Mutating a nanobody against a prophage transcriptional regulator

The target was a prophage transcriptional regulator from Betaproteobacteria, possibly a single domain of it: MPHDEYVLVPRLAVKASAGNGKLVWQVDEKGQRQAFRKAWLERLGMKPEYAATIVADGMSMAPRIEDGDSLVVNYKEHTIASGKVYVFTFAYELFIKRLYRGTDAVRVVSDNPDKSRYPDWQIPAERLNDLTVIARVVAVSGAI

The starting binder was a nanobody (VHH), numbered here sequentially along its chain: EVQLVESGGGLVQAGGSLRLSCVASGITFDLNLMAWYRQPPGNERDWVATIIGDSISYADSVKGRFTVSRDNAKNTLYLQMNSLEPEDTATYYCWDIRRQIWGQGTLVTVSS

Modelled complex:
């Protein structure tokens, strides 16, 4: 069997800090891992060691991302490219949303077409220092 | 279950004031990322104000007349509405942006 075909991808863990309530994140080296082909991760445009997984919560990014889906993320990619999906924190809250970088704001978009329930909103320029991009979402898997 | 319940709506004459409340209940909440919206009769839901931590943004149509405040100890968000105009007639909703949860709304009617 060819060696080095697979990598075990760790879970991205997000926790509230006990001291100030801010969210902190880390790669969970000791927790559950998922196997992926290195070549597949490389075709997604990342080094395999930059890959992590996180579980989606809620239906705001449906239909492509549904509650409980496993997401493959690049946790070394922190620059917003408009139209991509990111894991980020803002105002001590964790989000998985599509981001659009404008001149004076970041527009936050839920992919669910029910815009009465999931309207777009913005992070104004004066609050961008409260925005921390953790990772870019590059793939999704889930039950059918 | 996490719920938002608005109250304080009613009938008021133009130029009058009302104070709306939005009480969060269920799982423990903070109110760091909230918004007020309103839906005039027969129209789409309109943005009123967004609360991000200590920063509050208002729609141009309500600036100077409406003030948002909150009491995190009571899990309550407030909307103080002054100098009300008939165009302010709407059902007012609070929105927890993080959790994508809406209240059921409270009706405000401003008569001339």
């Amino acid at each position: 069997m060819p060696h080095d075909e697979y990598v075990l991808v760790p879970r991205l863990a997000v926790k509230a800090s006990a001291g100030n309530g801010k969210l902190v994140w880390q790669v969970d080296e000791k927790g559950q891992r998922q196997a992926f082909r290195k070549a597949w991760l490389e075709r997604l445009g990342m080094k395999p060691e930059y890959a992590a997984t996180i579980v989606a919560d809620g239906m705001s990014m449906a239909p492509r991302i549904e509650d409980g889906d496993s997401l493959v993320v690049n946790y070394k990619e922190h620059t917003i490219a408009s139209g991509k999906v990111y894991v980020f924190t803002f105002a001590y809250e964790l989000f998985i949303k599509r981001l659009y970088r404008g001149t004076d704001a970041v527009r936050v978009v839920s992919d669910n077409p029910d815009k009465s329930r999931y309207p777009d909103w913005q992070i104004p320029a004066e609050r961008l220092n409260d925005l921390t991009v953790i990772a870019r979402v590059v793939a999704v898997s889930g039950a059918i | 279950e996490v719920q938002l319940v608005e109250s304080g709506g009613g009938l008021v004459q133009a130029g009058g004031s009302l104070r709306l409340s939005c009480v969060a209940s269920g799982i423990t909440f903070d109110l760091n990322l909230m918004a007020w919206y309103r839906q005039p009769p027969g129209n789409e839901r309109d943005w009123v104000a967004t609360i991000i931590g200590d920063s509050i943004s208002y729609a141009d149509s309500v600036k100077g007349r409406f003030t948002v405040s909150r009491d995190n100890a009571k899990n309550t968000l407030y909307l103080q509405m002054n100098s009300l105009e008939p165009e302010d007639t709407a059902t007012y909703y609070c929105w927890d942006i993080r959790r994508q949860i809406w209240g059921q709304g409270t009706l405000v009617t401003v008569s001339s």

The site combined aromatic side chains on the target's strands with charged and polar groups around them. From the binder's CDR1, L33 lay against target F90, F95 and W121. In CDR2, I52 touched target F90 and R127 and hydrogen-bonded to R127 through its own backbone, while S55 also rested against R127. In CDR3, W95 met target P119 and W121, I97 met W121, R98 formed a salt bridge with E93, and Q100 leaned on Y118. Framework W102 lay against target R117 and P119 and hydrogen-bonded to the R117 backbone.

All structures and outcomes here were computed, not measured. Each variant was made from, and compared with, the best design so far, called the parent.

Carrying Q100→Y, the binder was predicted to interact more weakly with the target than the parent did. This CDR3 glutamine had touched target Y118, and an aromatic ring might seem a natural partner for it. However, the variant could not be placed with confidence. Tyrosine may have been too bulky or rigid for the space, and the mutation was dropped.

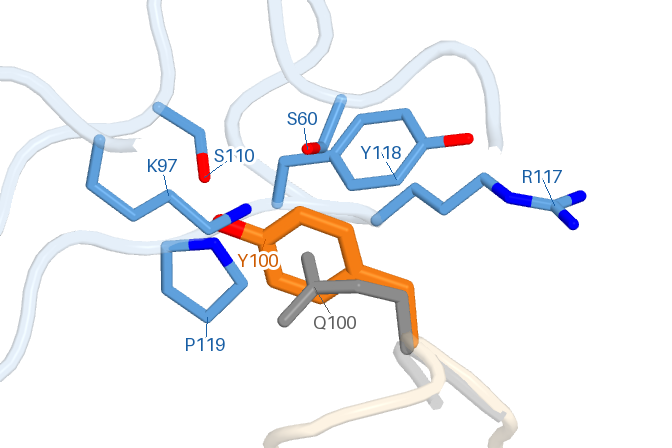
Q100→Y laid onto the parent's pose near target K97 and Y118, with the old side chain gray, the new one orange and target residues blue. These views use one predicted model apiece and draw its polar contacts as dashes; the text counts only contacts that most of the models share.

Once I52→T was introduced, the modelled interaction weakened. The isoleucine in CDR2 had rested against target F90 and R127, whereas the variant had no reliable pose. Threonine keeps the branched shape but is smaller and more polar, so it probably offered less nonpolar surface to the F90 ring. Isoleucine stayed.

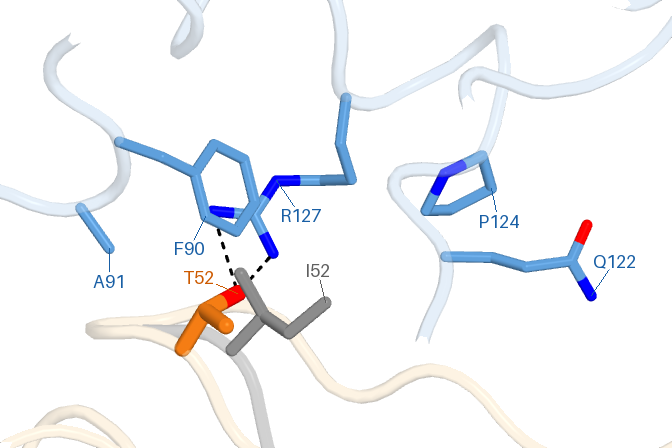
I52→T beside target F90, P124 and R127.

The S55→K variant was expected to associate less readily than the parent. The small CDR2 serine had sat against target R127. The lysine's contacts were uncertain, but a long, positively charged side chain beside an arginine could cause both crowding and repulsion. The parent was kept.

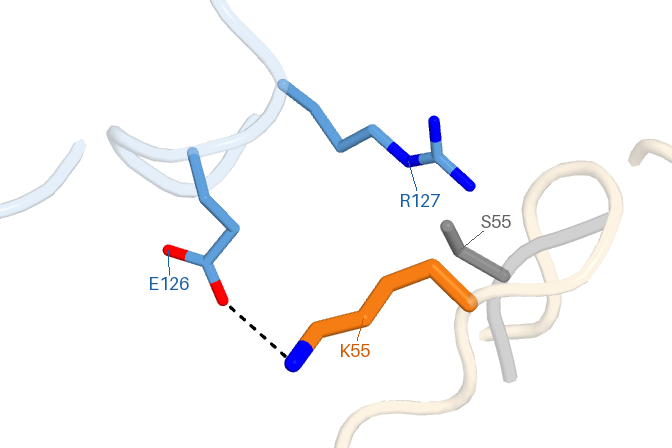
S55→K near target E126 and R127.

Variant R98→I was predicted to lower affinity. It removed the CDR3 arginine's salt bridge with target E93, and no dependable binding arrangement emerged. A branched hydrocarbon cannot pair with a carboxylate, although this result alone could not separate the effect of charge from that of shape. It was set aside.

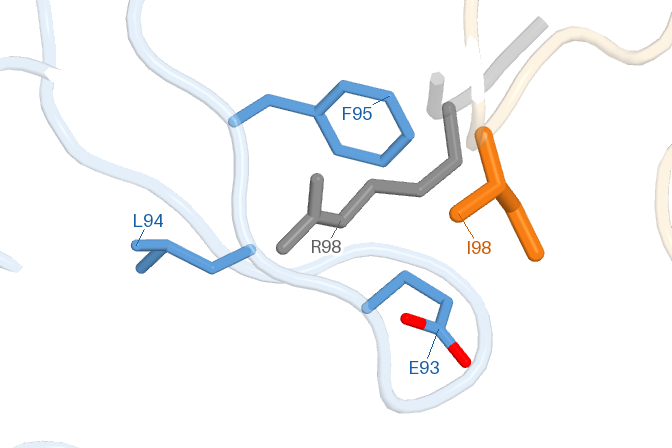
R98→I next to target E93, L94 and F95.

Given R98→M, the model expected diminished binding. Methionine is unbranched and flexible, closer in shape to arginine, but it too gave up the salt bridge to target E93 and left the pose uncertain. Branching was therefore unlikely to be the whole problem with isoleucine. Arginine remained.

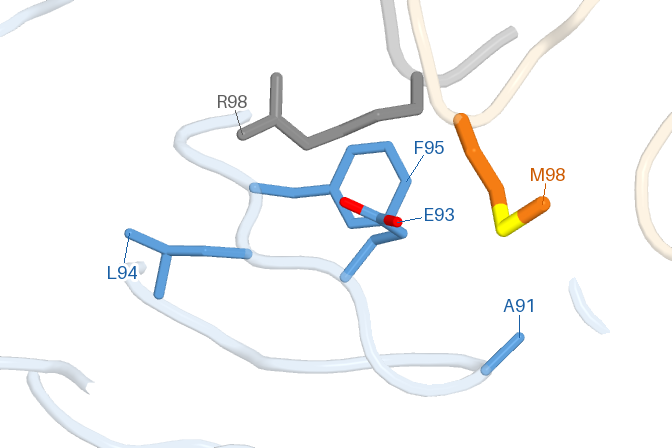
R98→M with target A91, E93, L94 and F95.

R98→D was computed to be unfavorable for binding. It replaced the positive partner of target E93 with a negative charge, which would be expected to repel the glutamate. The model found no convincing placement for this variant, and the parent stood.

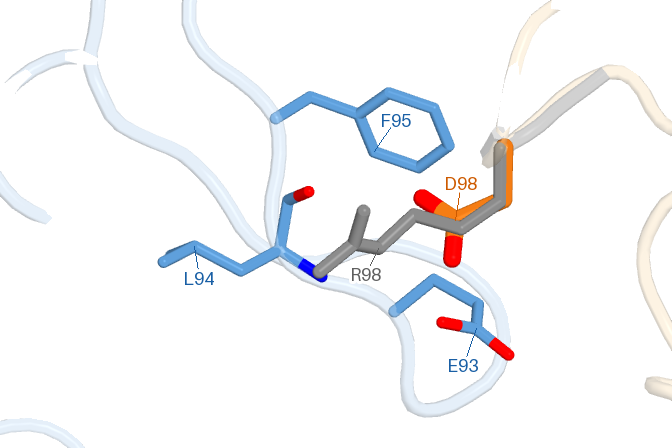
R98→D laid onto the parent's pose beside target E93 and F95.

Carrying R98→A, the binder formed a far stronger predicted interaction than the parent. Alanine lost the salt bridge but nestled against target E93 and F95, and the neighboring binder residue R99 took over the pairing with E93. A very small side chain at 98 plausibly let the loop settle against the target with R99 in reach of the glutamate, which the larger isoleucine and methionine, or the charged aspartate, may have prevented. Several failed substitutions had not meant that the original residue was the best choice. This variant became the parent.

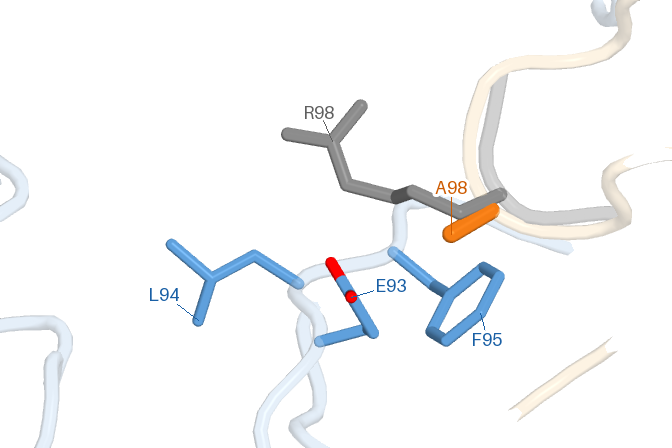
R98→A beside target E93, L94 and F95.

Once S55→G was introduced, the modelled interaction persisted about unaltered. In the new parent, the serine hydrogen-bonded to target R127, whereas glycine only grazed it. That bond apparently contributed little, as is common where water can substitute. Together with the lysine result, this suggested that a small, uncharged residue was enough here. With no clear gain, serine was retained.

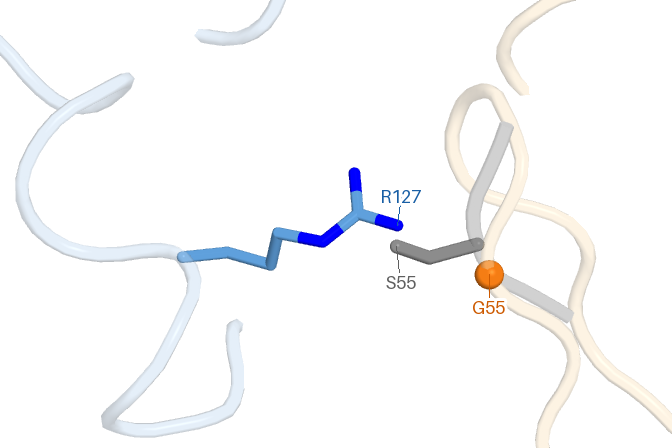
S55→G next to target R127.

The L33→P/I52→L variant was predicted to associate far less readily than the parent. Binder L33 had covered target F90, F95 and W121, and I52 had contacted F90 and R127. With both changed, no trustworthy pose remained. Proline restricts the backbone and leucine branches at a different point from isoleucine, so either could have disturbed the fit around F90. Their effects could not be separated, and neither was kept.

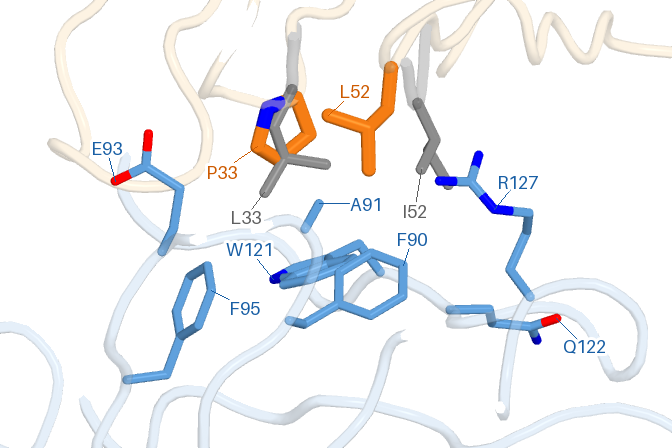
L33→P/I52→L laid onto the parent's pose near target F90, F95, W121 and R127.

Variant L33→Y/R99→E was predicted to lower affinity sharply. It put a larger ring where leucine had met the target's aromatic patch, and reversed the charge that had paired with target E93. Crowding and repulsion were both plausible, but with simultaneous mutations and an unresolved pose, neither could be singled out. Both mutations were discarded.

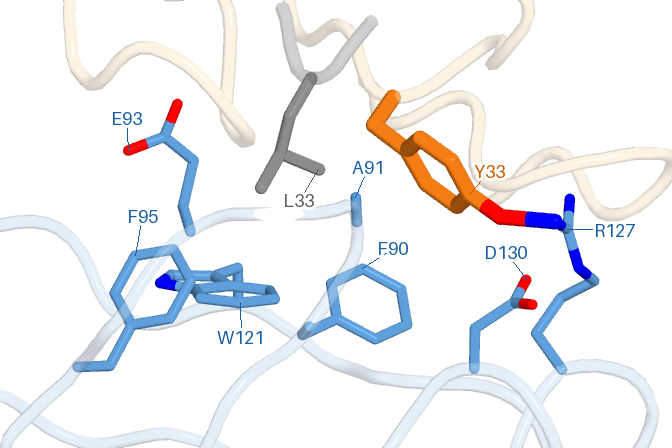
The L33→Y mutation of this variant among target F90, E93, F95 and W121.

Given L33→A, the model expected greatly diminished binding. This variant tested the CDR1 position alone, trimming the side chain that had reached target F90, F95 and W121, and it could not be positioned reliably. A methyl group probably left too much of that aromatic surface uncovered. The truncation that had helped at 98 did not transfer to 33, and leucine stayed.

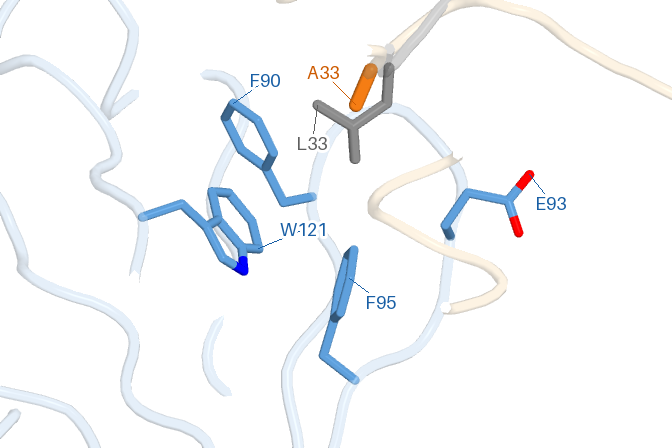
L33→A facing target F90, F95 and W121.

R99→N was computed to be strongly unfavorable for binding. Asparagine is shorter than arginine and neutral, so it could not reproduce the salt bridge with target E93, and the pose became uncertain. This single change supported the idea that the A98 parent relied on R99 to engage the glutamate. Arginine was retained.

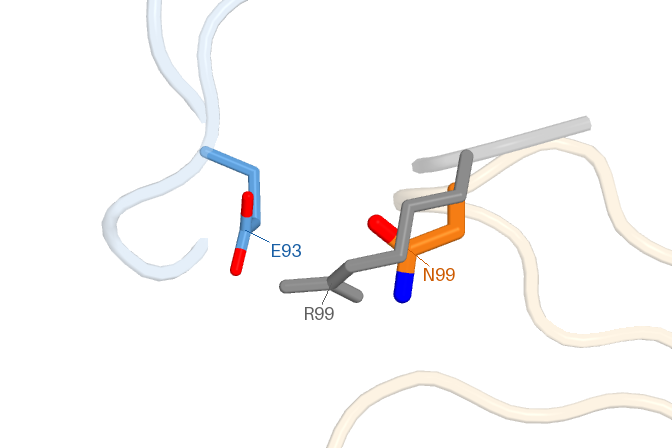
R99→N near target E93.

Carrying S57→Y, the binder was predicted to interact more strongly than the parent. The CDR2 serine had made no consistent contact with the target. Tyrosine reached far enough to lie against target P124 and hydrogen-bond to E126. Aromatic rings sit well against proline, and the gain probably came from adding contact surface at a position that had none to lose. This variant became the parent.

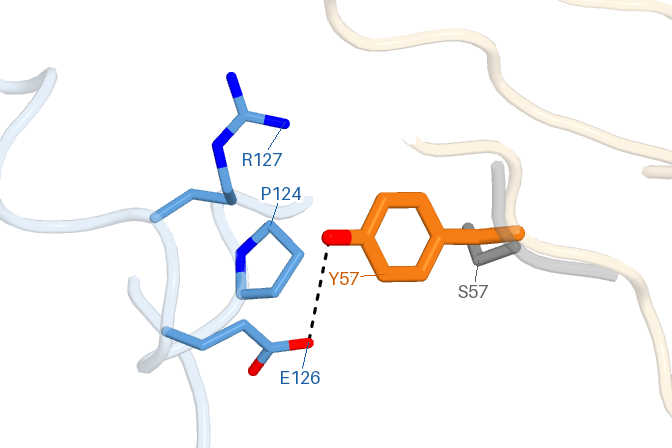
S57→Y with target P124, E126 and R127.

Once I56→T/Q100→E was introduced, the modelled interaction strengthened. Position 56 in CDR2 had no lasting target contact before or after. Glutamate at 100 kept the contact that glutamine had made with target Y118, and added a hydrogen bond to S60 and a salt bridge with K97. A carboxylate of nearly glutamine's shape suited these polar neighbors in a way tyrosine presumably had not. The contacts pointed toward E100, but neither mutation was tested alone, so the gain belonged to the pair. Both were carried forward.

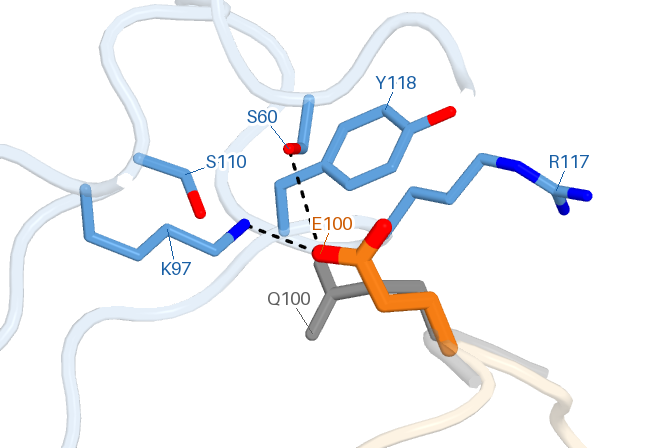
The Q100→E mutation of this variant near target S60, K97 and Y118.

The L33→R variant was expected to associate far less readily than the parent. Leucine, which in this parent touched target F90 and F95, gave way to an arginine that formed a salt bridge with E93, and the binder adopted a different pose. The charged group probably suited the aromatic patch poorly, and the new salt bridge did not make up for the disrupted fit. The mutation was rejected.

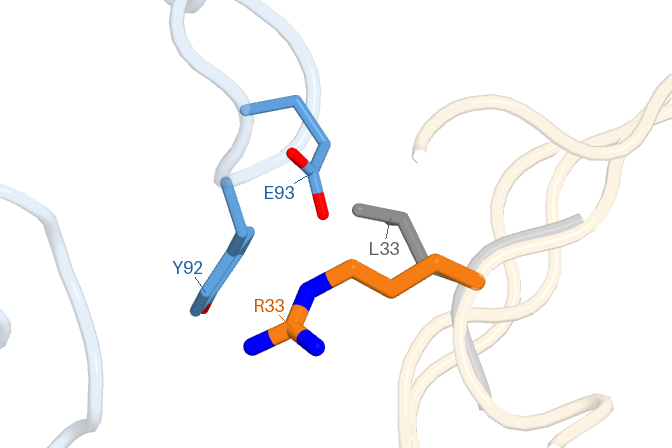
L33→R near target Y92 and E93, with the parent binder laid onto the variant's pose.

The best design overall carried I56→T/S57→Y/R98→A/Q100→E: EVQLVESGGGLVQAGGSLRLSCVASGITFDLNLMAWYRQPPGNERDWVATIIGDSTYYADSVKGRFTVSRDNAKNTLYLQMNSLEPEDTATYYCWDIAREIWGQGTLVTVSS

Its predicted binding was far better than that of the starting nanobody, and its interface was modelled with confidence. Binder Y57 still lay against target P124, although its hydrogen bond to E126 was no longer seen. The framework also took part, with binder Y37 touching target P119 and binder R45 hydrogen-bonding to the backbone of target S116.

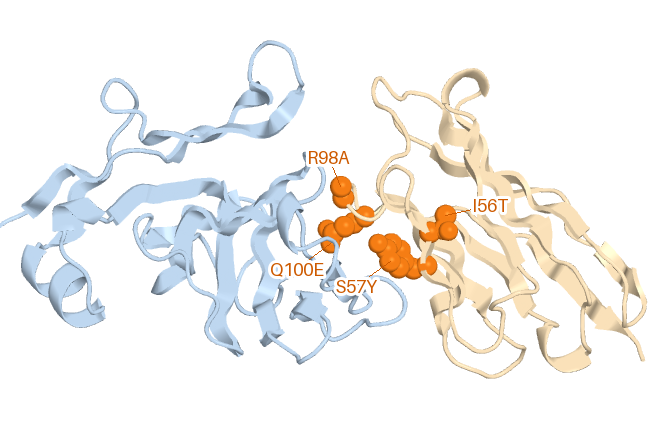
The whole final complex, with the target pale blue, the binder pale orange and the side chains that differ from the start as orange spheres.

The predictions favored well-fitted aliphatic side chains over the target's aromatic patch, with binder L33 on F90 and F95 and binder I52 on F90, P124 and R127. Binder W95, I97 and W102 covered the neighboring surface formed by target R117, P119 and W121, though they were never varied. In CDR3, the preferred arrangement was a tiny residue at 98 against target F95, an arginine at 99 for target E93 and, with the caveat that it arrived alongside T56, a glutamate at 100 for target K97 and S60. In CDR2, the model favored tyrosine at 57 over target P124 and a small, uncharged residue at 55 beside target R127. The changes it disfavored were shrinking or charging position 33, a smaller polar residue at 52, lysine at 55, bulky or acidic residues at 98, loss of the positive charge at 99, and tyrosine at 100.